# Fitting a nanobody to the Thiamine S protein

A phenylalanine sits in one loop of the Thiamine S protein, a large aromatic side chain among lysines and aspartates. This mixture of hydrophobic and charged surface is the site addressed here by a 119-residue nanobody. All structures are computer models, and all effects on binding are inferred from them rather than measured.

Target sequence: MNVKLSGNLARFVNYKKELVLATAGLNTVHDALLKLVETYPALKDIVFDKAGRVKNGYLISLNGRRVDPNTHVEKIAESDCIDVFTAIAGG

Starting nanobody: QVQLVESGGGLVQAGGTLKLSCAASGSIDRIGFMAWYRQAPGKQRELVASITDDGDTYYADSVKGRFTISKDNAENTLYLRMNSLKPEDTAVYYCKATITVDEDFGLYWGQGTQVTVSS

Backbone model:
């Protein structure tokens, strides 16, 4: 599957805006994001809080549909794409 | 070395009850999200029930009203009470958790416990 990061996050992945993840052993959007930050440890405290929740400052979409990863119910498939955007302040 | 160990599986008649347990062991700072998954032979693994660290629960439609998820934070143990069991509930049941060790959280799976429901 593919994960696309906003420009501010790209610096932590050598300015790669789109990353490929294997989906084996992953069930949900949250699993995929956790796998991503295991590969890129500098992102972990940027994206997740200490309780393992994705911080509220990010908008997460799955195949163009906004999702809440912290529900842990959104299933993923090998052909899916996750987008991670920084939410606009004040909104 | 964090481990999740499931127990409480077995053979039961249709309409019966089982209680599964998943104990987390090792040097654990915090357990966050926890869930039960199951996998029947030849099928994909599916979410059965989950509980967040805030206590919010989710149930798959196939088990809603029959299964109850709960946790004991003091014992680092997740439970699944399964009532009105059906042959369709036959599967290996797996525990899944996000666990923090030394301020670093990760995803953990148990080895599974077999549940067999006879007609």
């Amino acid at each position: 599957m593919n994960v696309k990061l906003s420009g501010n996050l790209a610096r932590f992945v050598n300015y790669k805006k789109e990353l490929v993840l294997a989906t084996a052993g992953l069930n949900t959007v949250h699993d995929a994001l956790l796998k991503l930050v295991e590969t890129y440890p500098a992102l972990k405290d940027i994206v997740f809080d200490k309780a393992g929740r994705v911080k509220n400052g990010y908008l997460i979409s799955l195949n163009g549909r906004r999702v809440d990863p912290n529900t842990h119910v959104e299933k993923i498939a090998e052909s899916d794409c996750i987008d991670v955007f920084t939410a606009i302040a004040g909104g | 070395q964090v481990q999740l160990v499931e127990s409480g599986g077995g053979l039961v008649q249709a309409g019966g009850t089982l209680k599964l347990s998943c104990a987390a062991s090792g040097s654990i700072d915090r357990i966050g999200f926890m869930a039960w998954y199951r996998q029947a032979p030849g099928k994909q693994r599916e979410l059965v029930a989950s509980i967040t660290d805030d206590g919010d629960t989710y149930y798959a439609d196939s088990v809603k009203g029959r299964f109850t998820i709960s946790k004991d934070n003091a014992e680092n143990t997740l439970y699944l009470r399964m009532n009105s069991l059906k042959p369709e509930d036959t599967a290996v049941y797996y525990c899944k958790a996000t666990i923090t060790v030394d301020e670093d959280f990760g995803l953990y799976w148990g080895q599974g416990t077999q549940v067999t429901v006879s007609s």

Residues are numbered sequentially along each chain, not by an antibody scheme. Mutations always belong to the binder, and each variant is built on, and compared with, the best design so far.

## The hydrophobic patch and surrounding charges

For R30L, F33Y and K96N together, the prediction is much weaker binding. Originally, binder R30 rests against target A51, F33 lies against target H72, and K96 forms a salt bridge with target D31. The variant has no reliable docked position. Neutral asparagine cannot supply lysine's charge, a plausible cost, although any of these mutations could contribute.

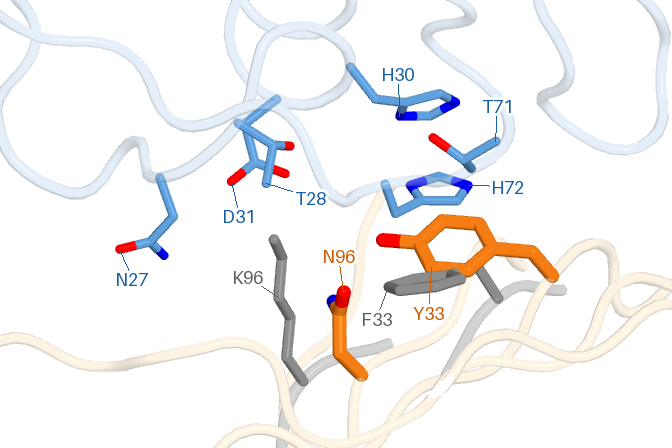
F33Y and K96N near target H72 and D31, with old side chains in gray, new ones in orange and target residues in blue. In every panel, a dashed line is a polar contact in that particular model; the text counts only contacts that most of the models share.

Variant D53E, Y58H, F105M behaves in the model as a poorer binder. In the starting design, binder D53 pairs with target R53, and Y58 covers target V73. F105, in CDR3, nestles among target L34, K44, F48 and G52, with a hydrogen bond to K44 involving the backbone. The variant fails to dock convincingly, and the causes cannot be separated.

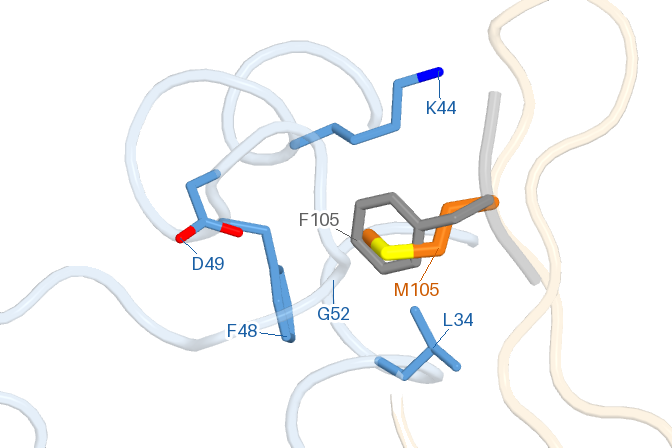
F105M beside target L34, K44, F48 and G52.

Introduced alone, F105V is predicted to impair binding, again leaving the placement uncertain. Valine is hydrophobic but short and branched. It probably cannot span the surface between target L34 and F48 as the phenyl ring does.

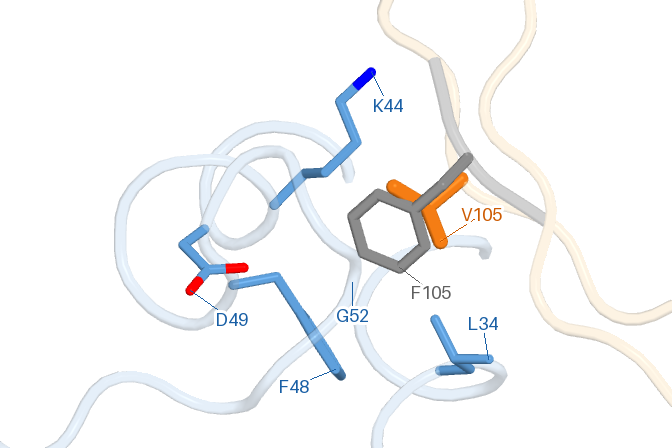
F105V beside target L34, K44, F48 and G52.

Against the starting design, D53L, D104E and F105Y together are expected to bind far worse, and no dependable complex emerges. Leucine removes the charge facing target R53, glutamate lengthens the acid that paired with target K44, and tyrosine brings a hydroxyl to the hydrophobic patch. Even conservative mutations may disturb a close fit.

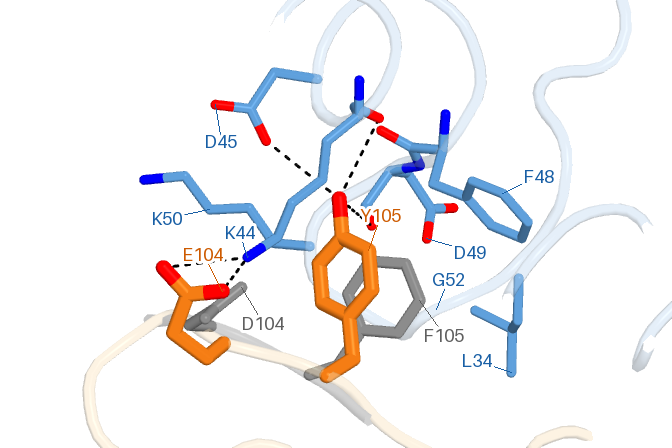
F105Y and D104E near target L34, K44 and F48.

The computed verdict on F33L, D53Y and K96R is a large loss of binding. These mutations remove the ring against target H72, replace the acid beside target R53 and enlarge the base facing target D31. Without a trustworthy pose, none can be singled out.

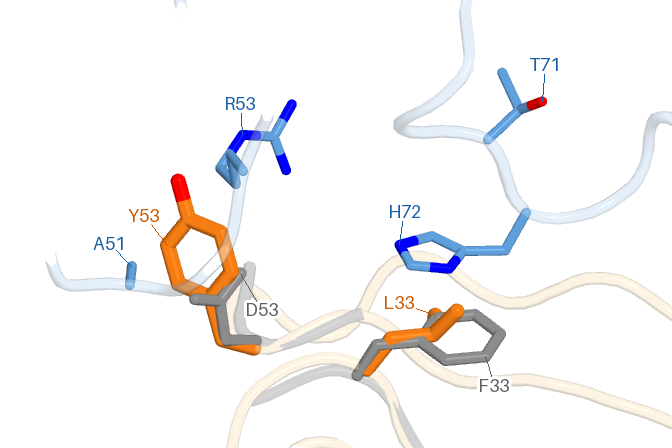
D53Y and F33L near target R53 and H72, with the variant overlaid on the earlier design's pose.

Variant F33I, D104S, F105Y is modelled as a severely compromised binder, with no settled position. Serine cannot form a salt bridge with target K44, and the rings facing target H72 and F48 are altered at the same time.

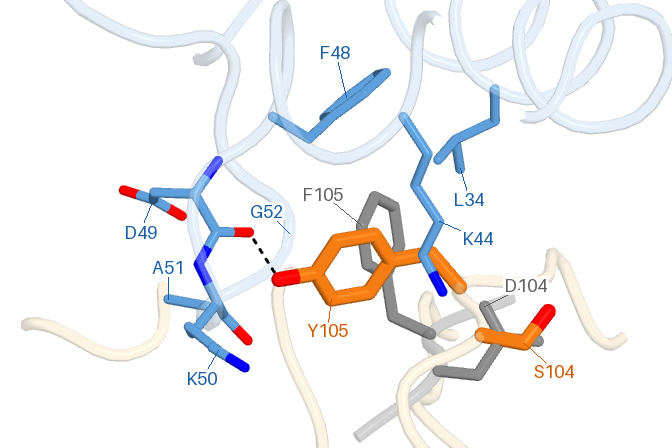
F105Y and D104S near target L34, K44 and F48.

In combination, R30K, D104H and G106F sharply impair predicted binding, and docking is unresolved. Lysine keeps the charge near target A51, but histidine gives up the acid paired with target K44. Binder G106 only grazes target L34 and E38, and a bulky replacement may distort CDR3.

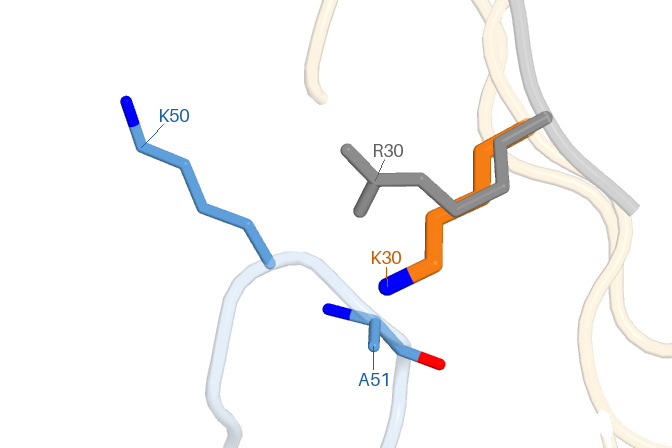
R30K near target K50 and A51, with the variant overlaid on the earlier design's pose.

Relative to the starting design, Y58W, K96N and L107F are predicted to bind much worse. They enlarge the ring on target V73, remove the charge facing target D31, and add bulk where binder L107 brushes target D31, L34 and E38. The model cannot place this variant securely, so crowding and lost charge both remain possible causes.

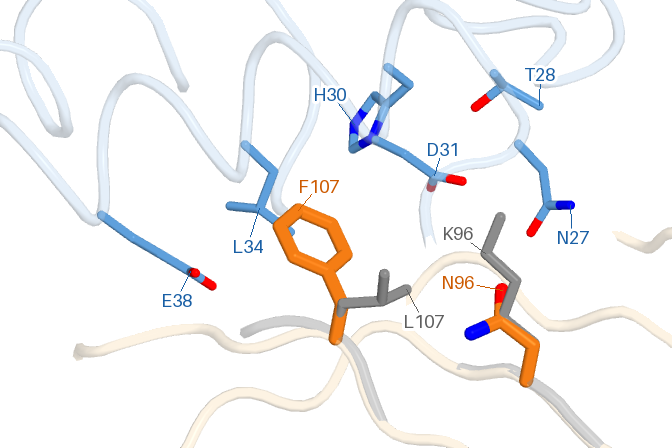
L107F and K96N near target D31, L34 and E38, with the variant overlaid on the earlier design's pose.

## Where CDR1 and CDR2 meet the target

For D53L alone, the prediction is essentially unchanged binding. The salt bridge to target R53 disappears, and the leucine just skims target A51. However, neighboring binder D54 now pairs with R53, which probably compensates. The mutation is not kept.

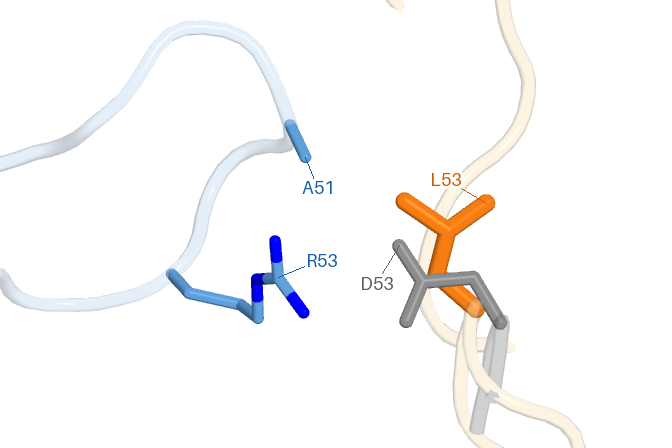
D53L near target A51 and R53.

Variant T52L behaves as an improved binder in the model. Threonine makes only glancing contact with target N70, whereas leucine reaches lightly to T71 and H72 as well. The longer, nonpolar side chain may fill a little space at the interface edge. This becomes the best design so far.

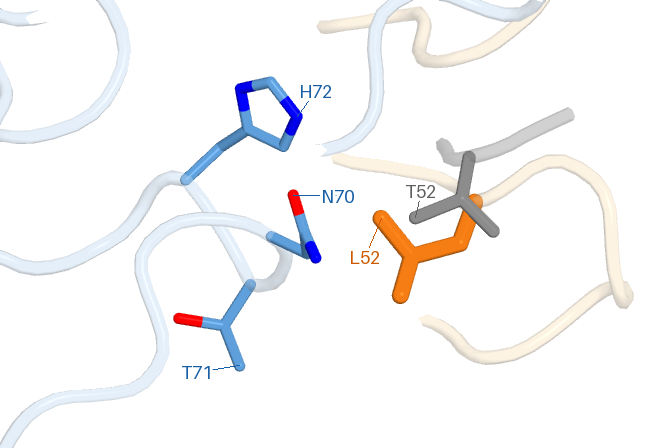
T52L beside target N70, T71 and H72.

Added to this binder, F33H, T98S and T100S greatly weaken predicted binding and leave no credible pose. Previously, binder F33 lay against target H72, T98 brushed target H30 and A51, and T100 hydrogen-bonded to the backbone of target K50. Each replacement is smaller and more polar, so their combined packing may be inadequate.

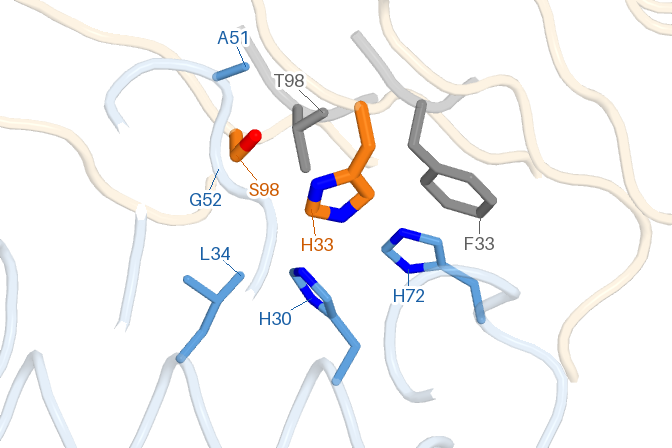
F33H and T98S near target H30, A51 and H72.

Compared with the best design so far, R30S is expected to bind about equally well. Serine gives up the arginine's contact with target A51, which suggests that this contact contributes little. The mutation is not retained here.

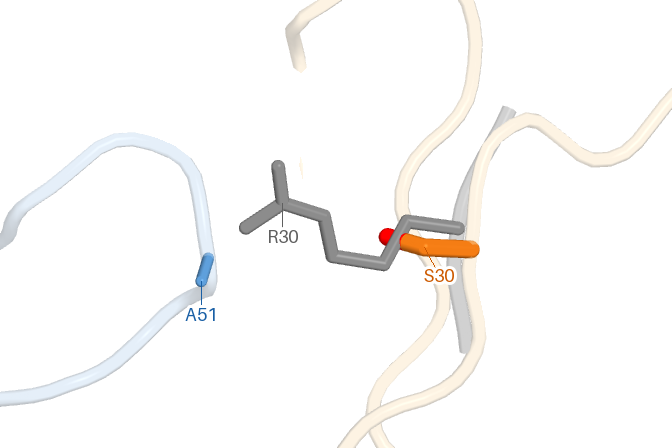
R30S near target A51.

The computed result of G32P, F33Y and D56R is enhanced binding. Where glycine made no lasting contact, proline presses against target A51 and may stiffen CDR1. Tyrosine preserves the packing on target H72, and R56 newly approaches target D68, though only marginally. Binder R30 leaves A51, and T100 loses its hydrogen bond to target K50. The benefit belongs to the set, which is carried forward whole.

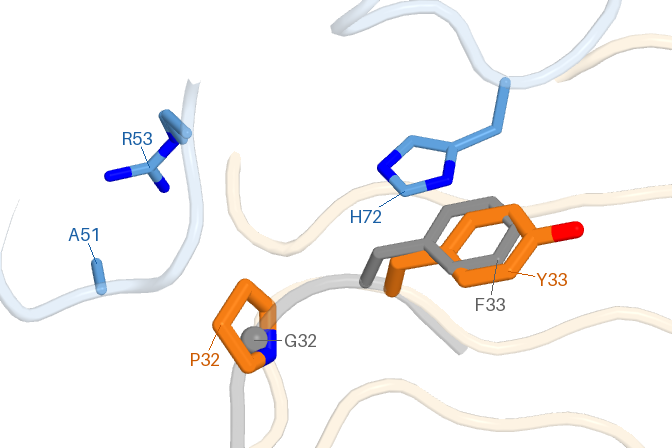
F33Y and G32P near target A51, R53 and H72.

## The aromatic contacts and CDR3

Variant Y33I, Y58F, F105W is modelled as a far poorer binder, and it docks differently. Binder position 33 moves from target H72 to L59 and F85, and position 58 from V73 to N63 and G64. W105 leaves the F48 patch for target L59, R66 and A87, hydrogen-bonding to the backbone of target N56. These contacts reflect relocation and say little about any single mutation.

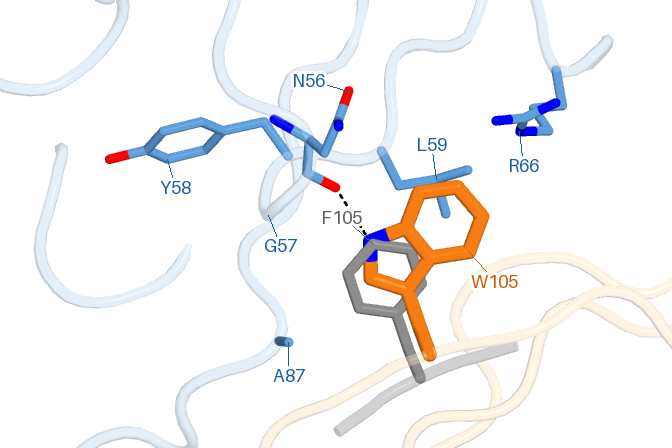
F105W near target N56, L59, R66 and A87, with the earlier binder overlaid on the variant's pose.

When introduced into CDR3, G106T impairs predicted binding. Neither residue touches the target consistently in this background, so contacts do not explain the result. Glycine may permit a backbone shape that positions neighboring binder F105.

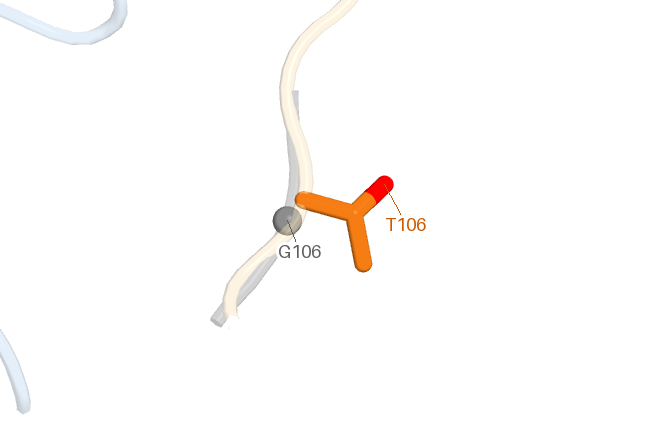
G106T, with no target residue near enough to be drawn.

Versus the best design so far, R30S, G55D and T98L together are predicted to bind better. Binder T98 only brushes target H30 and H72, while leucine fits against H30 and G52. In this background binder R30 lies close to target R53, so serine may relieve repulsion between like charges. D55, like the glycine before it, makes no persistent contact. The individual contributions are unknown, and all three mutations are kept.

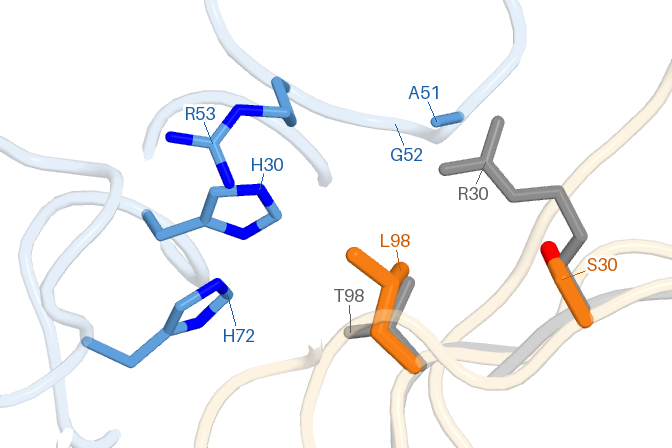
T98L and R30S near target H30, G52 and R53.

## Around target V73 and D31

For Y58L, the prediction is a large reduction in binding. Leucine still lies against target V73, so the contacts alone do not account for the loss. Tyrosine's broad ring or its hydroxyl may provide a fit that leucine cannot reproduce.

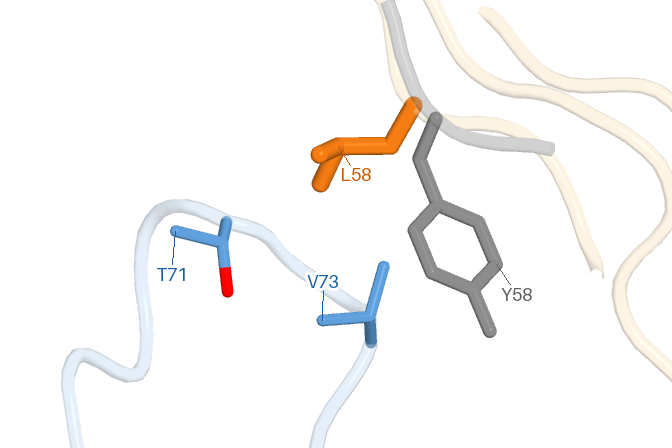
Y58L beside target T71 and V73.

Variant Y58I, K96R, D104Q behaves computationally as a much weaker binder. Isoleucine still meets target V73, and arginine keeps the salt bridge to target D31, but glutamine barely reaches target K44. Binder L98 also loses target H30, while binder E103 comes to rest against target K50. Losing the tyrosine and the K44 salt bridge could each matter, and the arginine cannot be judged separately.

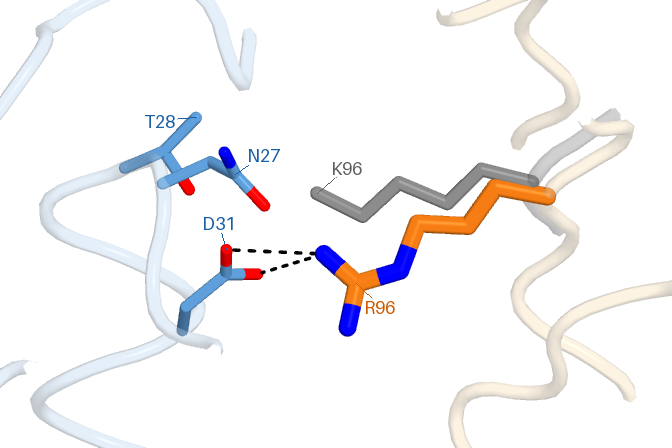
K96R near target N27, T28 and D31.

On its own, K96D is predicted to impair binding severely, leaving no reliable complex. It replaces the positive partner of target D31 with a short, negative side chain. Attraction probably gives way to repulsion.

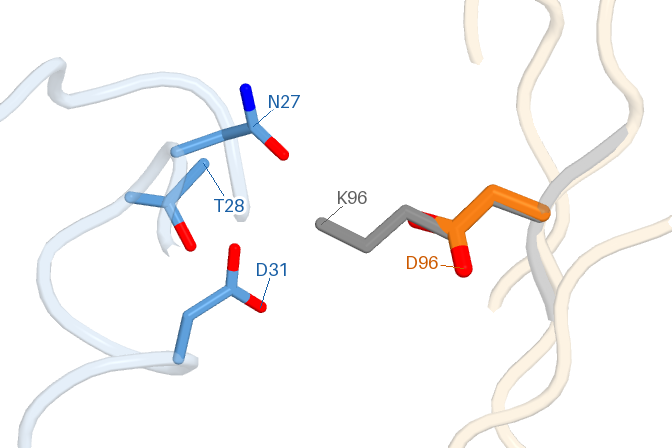
K96D near target N27, T28 and D31, with the variant overlaid on the earlier design's pose.

## The assembled interface

The best design overall carries R30S, G32P, F33Y, T52L, G55D, D56R and T98L. It is predicted to bind far better than the starting nanobody, and its interface is modelled with confidence.

Final nanobody: QVQLVESGGGLVQAGGTLKLSCAASGSIDSIPYMAWYRQAPGKQRELVASILDDDRTYYADSVKGRFTISKDNAENTLYLRMNSLKPEDTAVYYCKALITVDEDFGLYWGQGTQVTVSS

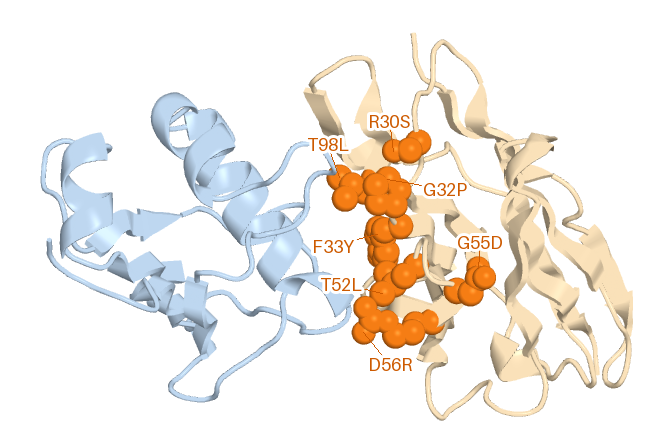
The final complex, with the target in pale blue, the binder in pale orange and the mutated side chains as orange spheres.

The predictions favor phenylalanine at binder position 105 against target L34, K44, F48 and G52, tyrosine at 58 against V73, and lysine at 96 opposite D31. Single mutations support each choice. Combined variants also point, less firmly, to aspartate at 104 opposite target K44 and phenylalanine or tyrosine at 33 against H72.

Around this core, the models favor nonpolar packing: binder L52 near target N70 to H72 and, as parts of successful sets, P32 on target A51 and L98 on target H30 and G52. Binder Y37 on target N27, L47 on V73, T100 on A51 and L107 on D31 and L34 complete the interface. Positions 30 and 53 appear tolerant, at least of serine and leucine respectively.

The predictions argue against trading the rings at 58 and 105 for aliphatic side chains, placing an acid opposite target D31, or replacing the flexible glycine at binder position 106.